# Mutating a minibinder against alkyl hydroperoxide reductase E

The target was bacterial alkyl hydroperoxide reductase E.

Target sequence: MVKVGDKAPDFVLKGHDDKEYKLSDYKGKNVVLVFYPLDFSPVCTNEHACFVDALKTFEGLNAQIFGISVDSTWTHKAFAEKMNISYPLLADFHPKGEVGKKYGVYLEDKGIHNRVTIIVDKEGIVRYVEEHGIPNVPDVNKIAKVLEELK

Starting binder: DRDEEERRMFRAMLETLMRYLEKRRDNPRVRKAMAFIRRLFRILDENPDLTEEEVIRLYNRLQAMLEKI

The predicted pose of the binder on its target:
């Protein structure tokens, strides 16, 4: 798994809005990478509800949020509509889990990502890694505090 | 039971995905995906003992089909 101080592995993934997102294009902004198992699970639903509630706070801290799972873009579209998610949900689908593997968060035996929050600073360096585990929702207040210090 | 939990989560996803796709049924590729999902519901109903691995294979086939829309 990536560690604080590592250069964040670059990637290009398609979001639920059909746009391509390249991590290195976001140098100059702090980026929150929300790796999660699957759309529609109860824990993932609660997790994204928390990020939706906190979104204005994160935008005020000039941070970009990406949700990343192995779901296809159409599954992400349905989930984003259901949850009113406006930040991009990225499809780590083809090849399945390739980005998750680079970050060390892909669970080979389950074929899904672990629930891990990673913050990449304005220079592309990992500054925060929290492995929540599949059953645990992230603490968005803690994430906001980290972003405030990096602002 | 991991197998039962996986079947339950997959069914819930199919239900929500179907509601989303229904609003977009004018697209023939969406209608094809909806027909595949109806088949997946039948498979789940007719095979109450599907293992987690078997459900994951069905999930992967669904995701591949959806990506082609």
């Amino acid at each position: 798994m990536v560690k604080v101080g590592d250069k964040a592995p670059d990637f290009v993934l398609k979001g639920h809005d059909d746009k391509e997102y390249k991590l290195s294009d976001y140098k100059g902004k702090n980026v929150v990478l929300v790796f999660y198992p699957l759309d529609f699970s109860p824990v993932c639903t609660n997790e994204h509800a928390c990020f939706v509630d906190a979104l204005k706070t994160f935008e005020g801290l000039n941070a970009q949020i990406f949700g990343i799972s192995v779901d296809s873009t159409w599954t992400h579209k349905a989930f984003a509509e259901k949850m009113n998610i406006s930040y991009p949900l990225l499809a780590d689908f083809h090849p399945k889990g390739e980005v998750g593997k680079k970050y060390g968060v892909y669970l080979e035996d389950k074929g899904i990502h672990n629930r891990v929050t990673i913050i990449v600073d304005k220079e592309g360096i990992v500054r925060y890694v929290e492995e929540h585990g599949i059953p645990n929702v992230p603490d968005v207040n803690k994430i906001a505090k980290v972003l405030e210090e990096l602002k | 039971d991991r197998d039962e939990e996986e079947r339950r989560m997959f069914r819930a996803m199919l239900e929500t995905l179907m509601r989303y796709l229904e609003k977009r049924r004018d697209n023939p590729r969406v209608r094809k995906a909806m027909a595949f999902i109806r088949r997946l519901f039948r498979i789940l109903d007719e095979n109450p003992d599907l293992t987690e691995e078997e459900v994951i294979r069905l999930y992967n086939r669904l995701q591949a089909m959806l990506e082609k829309i």

All structures and binding effects described here were predicted by computation, not measured in experiments.

## Step 1: N60F

Binder N60, in helix 3, hydrogen-bonded to target K96 before its mutation to phenylalanine. The predicted effect was strongly positive, and this variant became the reference, the design on which further mutations were made. F60 nestled against target L38, V70, K96 and I112. Covering this largely nonpolar patch was probably worth more than the hydrogen bond.

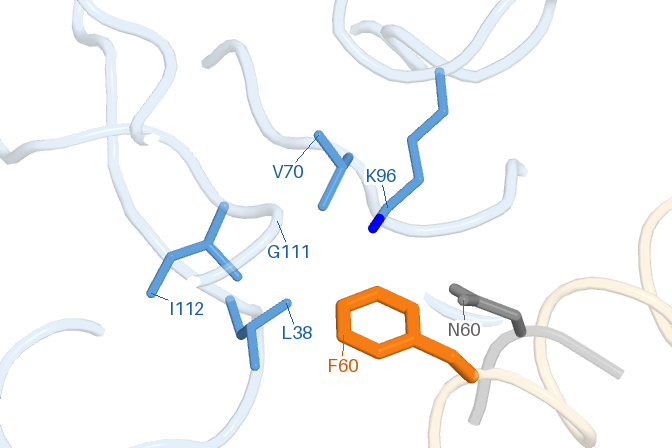
N60F, with the old side chain gray, the new one orange, and target L38, V70, K96, G111 and I112 blue. In every panel, a dashed line is a polar contact in that particular model; only those that persist from model to model count as bonds in the text.

## Step 2: Q63N

Binder Q63 in helix 3, which hydrogen-bonded to target S72 and T75 and touched F93, was shortened to asparagine. Predicted affinity fell sharply. N63 kept those contacts, but binder E67 lost its hold on target S72 and the T73 backbone, suggesting that the shorter amide reached its partners at a neighbour's expense.

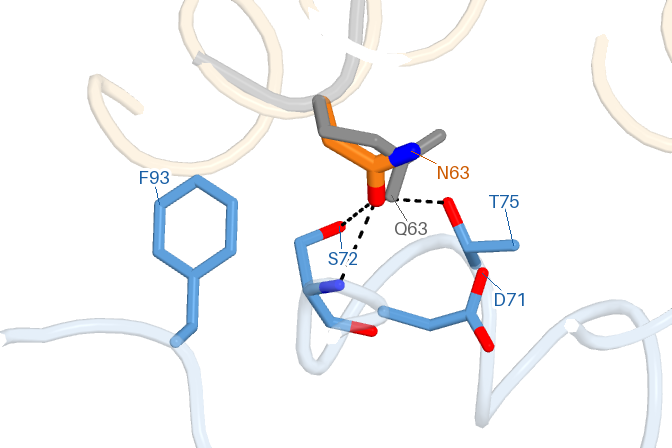
Q63N beside target D71, S72, T75 and F93.

## Step 3: F60Y

Tyrosine added a hydroxyl to binder F60, which lay against target L38, V70, K96 and I112. The variant underperformed the reference in silico. Y60 retained only K96, probably because its polar tip suited the nonpolar patch poorly.

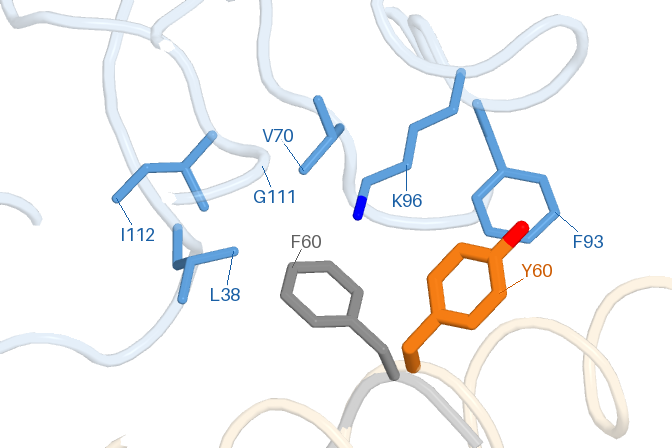
F60Y near target L38, V70, K96 and I112.

## Step 4: Y20F and F60D

Binder Y20 in helix 1, touching target W74, K77, A78 and E81, became phenylalanine, while F60 on the nonpolar patch became aspartate. The result was expected to be a weaker binder. F20 kept the same partners, whereas D60 exchanged its packing for a salt bridge with target K96. That exchange seemed the likelier cause, although neither mutation was tested alone.

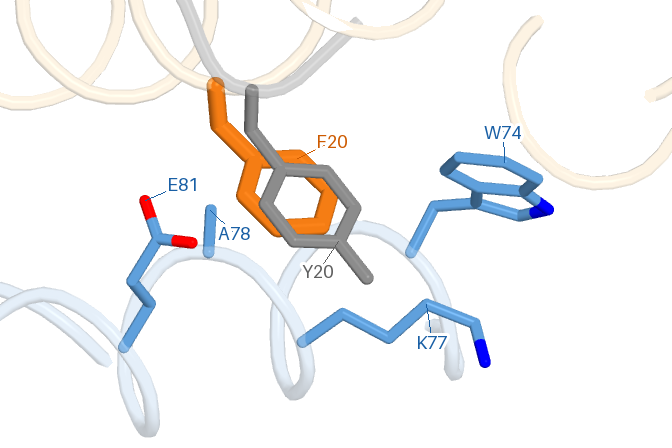
Y20F with target W74, K77, A78 and E81.

## Step 5: M13I and E67T

Isoleucine replaced binder M13 in helix 1, which touched target F40. Threonine replaced binder E67 in helix 3, which contacted target S72 and F93 and hydrogen-bonded to H94 and the T73 backbone. The pair was far inferior by the score. I13 still met F40, but T67 kept only F93. Threonine may have been too short for the hydrogen bonds, though M13I could also have contributed.

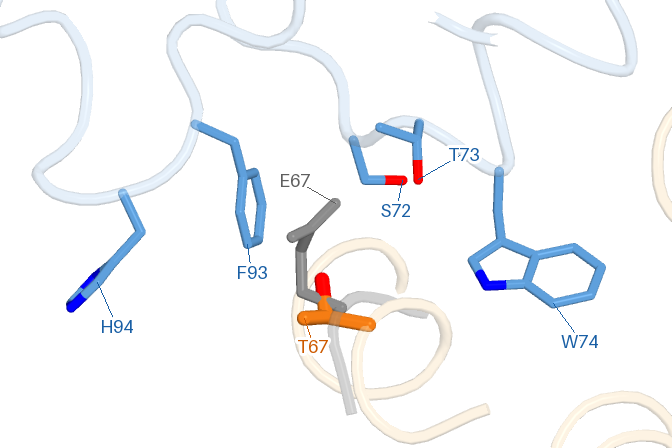
E67T near target S72, T73, F93 and H94.

## Step 6: F60L and Q63R

Binder F60 on the nonpolar patch became leucine, and Q63, hydrogen-bonded to target S72 and T75, became arginine. Predicted affinity dropped steeply. L60 only grazed the target, R63 bonded to the backbone of target V70 and F93, and the binder shifted. Looser packing and arginine's bulk were both plausible causes.

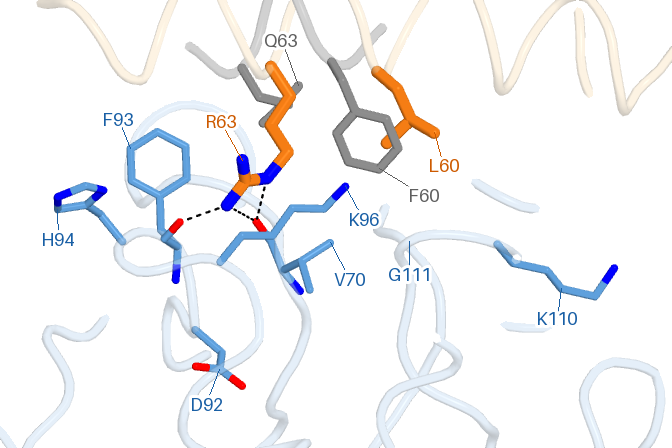
F60L and Q63R among target V70, F93, K96, K110 and G111.

## Step 7: Y20L

Leucine replaced binder Y20, whose ring rested against target W74, K77, A78 and E81. This variant outperformed the reference in silico and took its place. L20 kept all but E81. Binder E5, M9 and M13 gained contacts with target P42, F40 and T75, respectively, while others disappeared, including binder K23's salt bridge to target E81. The smaller side chain perhaps let helix 1 settle more favorably.

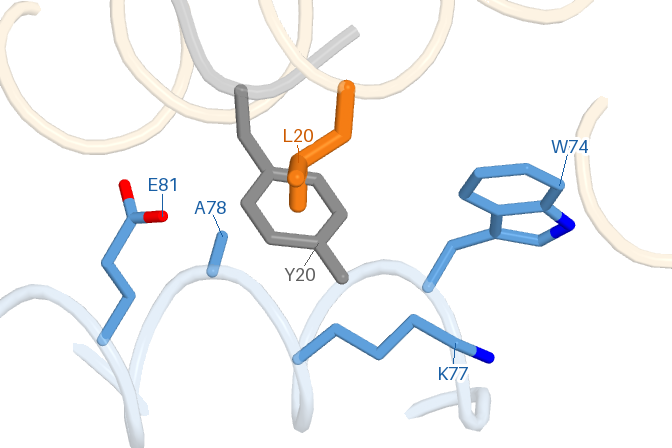
Y20L beside target W74, K77, A78 and E81.

## Step 8: Q63N

Binder Q63, now hydrogen-bonded to target V70 and S72 and touching D71 and F93, was again shortened to asparagine. Predicted affinity was essentially unchanged, and the reference stayed. N63 preserved those partners, though binder E67 lost its bond to target H94. The contrast with step 2 suggested that the interface containing L20 accommodated a shorter amide more easily.

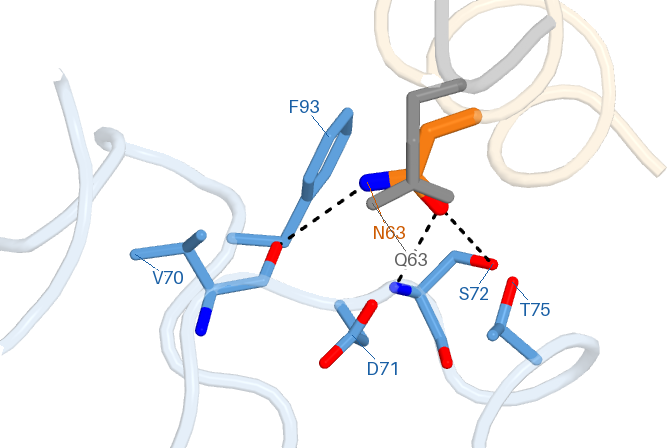
Q63N with target V70, D71, S72, T75 and F93.

## Step 9: I69D

The binder's terminal residue, I69, leaned on target W74 and was mutated to aspartate. The predicted effect was negative. D69 found no lasting partner, and binder L20 also lost W74. A carboxylate was probably poor cover for the broad tryptophan ring.

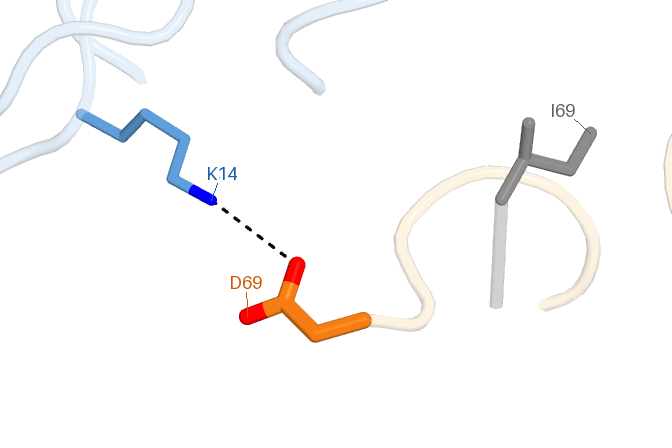
I69D and target K14, with the old binder overlaid on the new pose.

## Step 10: E67Q

Glutamine removed the charge of binder E67, which touched target F93 and hydrogen-bonded to H94. Predicted affinity fell. Q67 kept both interactions, but binder Y59 and Q63 lost hydrogen bonds to target T75 and V70, respectively. The charge may have mattered, although the residue's own contacts did not show why.

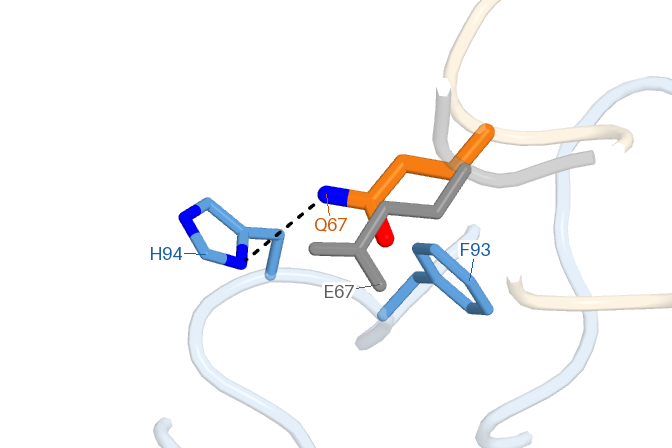
E67Q next to target F93 and H94.

## Step 11: R19W

Binder R19 in helix 1, salt-bridged to target E81, became tryptophan. The variant was inferior to the reference by the score. W19 lay against E81 but could not complement its charge, a likely reason for the decline.

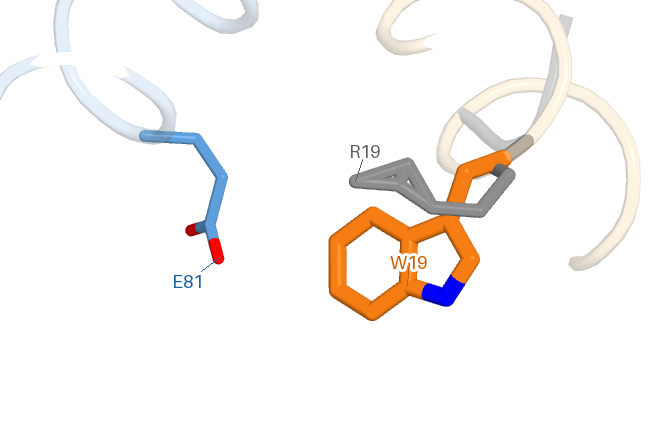
R19W beside target E81.

## Step 12: F60M

Methionine replaced binder F60, which in this reference touched target L38. The model expected a weaker binder. M60 contacted target K96 instead, suggesting that a flexible chain, though hydrophobic, filled the patch less well than a flat ring.

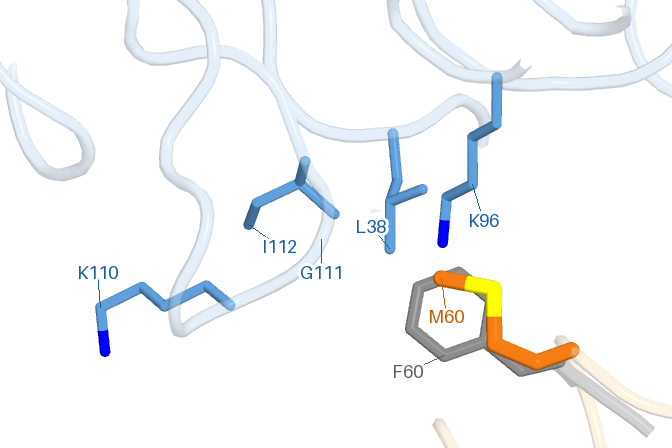
F60M near target L38, K96 and I112.

## Step 13: R2V and L17I

In binder helix 1, R2, which had no persistent target contact, became valine, and L17, touching target W74, became isoleucine. Together they underperformed in silico. V2 stayed unengaged, I17 moved to target T75, and binder F60 traded target L38 for V70. Isoleucine's branching near the backbone may have fitted poorly, but the mutations were not tested separately.

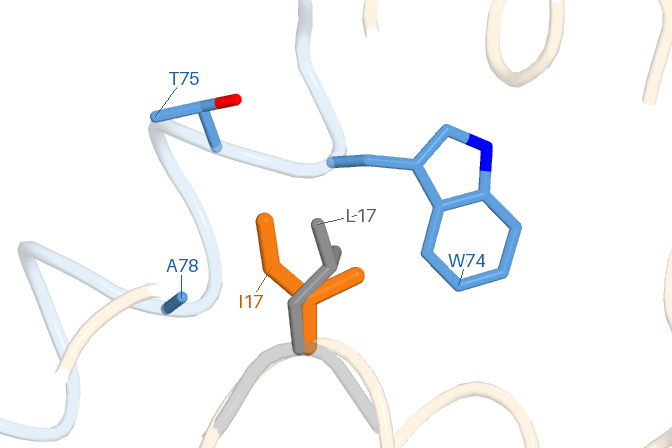
L17I with target W74, T75 and A78.

## Step 14: F60Y

Tyrosine was tried again at binder F60, now resting against target L38. The predicted effect was negative. Y60 hydrogen-bonded to the backbone of target G111 but left L38, so a polar bond apparently did not repay the lost packing.

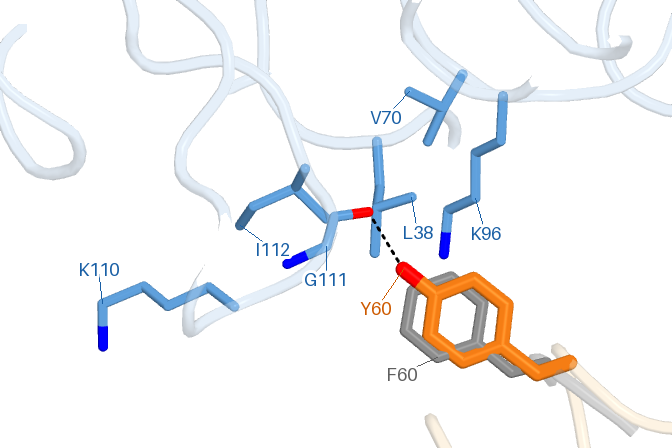
F60Y among target L38, V70, K96, G111 and I112.

## Step 15: A12I

Binder A12 in helix 1, which only skimmed target F40 and K82, was enlarged to isoleucine. Predicted affinity rose, and the mutation joined the reference. I12 made firmer contact with K82, probably using the lysine's hydrocarbon stem. This seemed to outweigh hydrogen bonds lost at binder Q63 and E67.

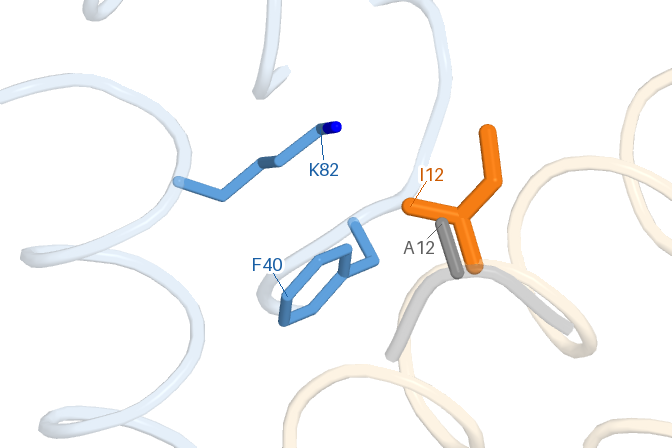
A12I beside target F40 and K82.

## Step 16: I12H

Histidine then replaced binder I12 against target K82. By the score, this variant was inferior. H12 touched target F40 and K82 and even hydrogen-bonded to the lysine, so contacts alone did not explain the result. Stripping water from the polar ring may have been costly.

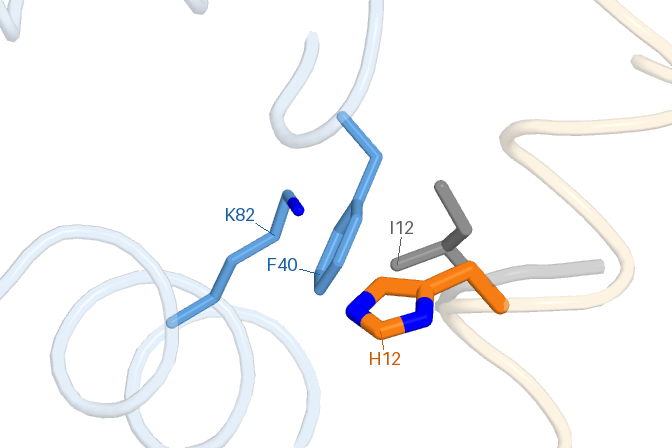
I12H with target F40 and K82.

## Step 17: R24L

Binder R24 in helix 1, lying against target W74, was mutated to leucine. Predicted affinity declined. L24 still touched W74, while hydrogen bonds at binder Y59 and Q63 changed. Arginine may have offered a cation–π attraction to the ring, which leucine cannot supply.

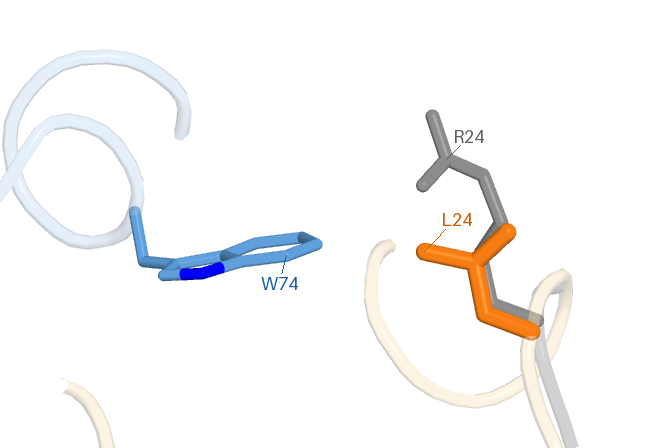
R24L next to target W74.

## Step 18: Y59K and Q63N

Lysine replaced binder Y59 in helix 3, which hydrogen-bonded to target D71 and T75. Asparagine replaced binder Q63, which bonded to the backbone of target V70 and S72. The pair was superior by the score and became the reference. K59 bonded to the backbone of target D39, N63 to target D71, S72 and T75, and binder F60 gained target G111 and I112. Since Q63N alone had not helped earlier references, the mutations may have cooperated, with asparagine inheriting the tyrosine's partners. Y59K was never tested alone.

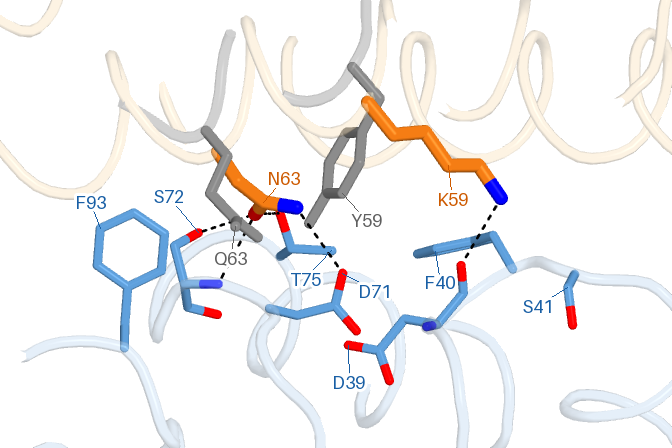
Y59K and Q63N near target D39, D71, S72 and T75.

## Step 19: E67P

Binder E67, touching target S72 and F93 and hydrogen-bonded to the T73 backbone, became proline. The variant underperformed in silico. P67 gave up those partners for packing and a backbone hydrogen bond with target W74. Proline lacked glutamate's reach and may also have strained the end of helix 3.

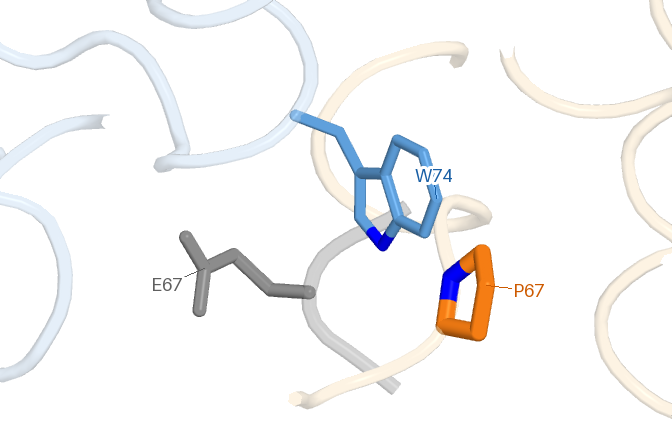
E67P and target W74, with the old binder overlaid on the new pose.

## The best design

The step 18 variant ranked highest. It carried A12I, Y20L, Y59K, N60F and Q63N, and was expected to be a much stronger binder than the start.

Final binder: DRDEEERRMFRIMLETLMRLLEKRRDNPRVRKAMAFIRRLFRILDENPDLTEEEVIRLKFRLNAMLEKI

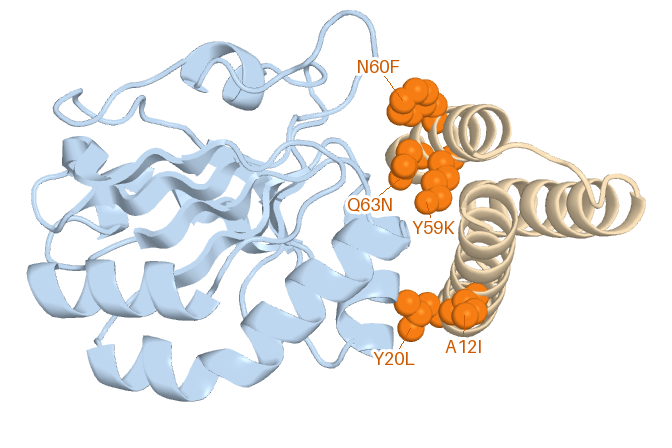
The final complex, with the target pale blue, the binder pale orange and side chains differing from the start as orange spheres.

## What the predictions favored

In binder helix 3, the predictions favored phenylalanine at 60, facing the nonpolar patch around target L38. Nearby they preferred polar residues: an amide at 63 for target D71, S72 and T75, best as asparagine paired with K59, and glutamate at 67 near target T73 and F93.

In binder helix 1, they favored isoleucine at 12 and leucine at 20, within a hydrophobic face that covered target F40 with M9 and M13. Binder L17, L21, R24, L66 and I69 surrounded target W74, and binder R19 supplied a positive charge for target E81.

The predictions argued against tyrosine or methionine at binder position 60, histidine at 12, aspartate at 69, and the uncharged replacements tried for R19, R24 and E67. An added hydrogen bond was no guarantee of higher predicted affinity, especially where it displaced nonpolar packing.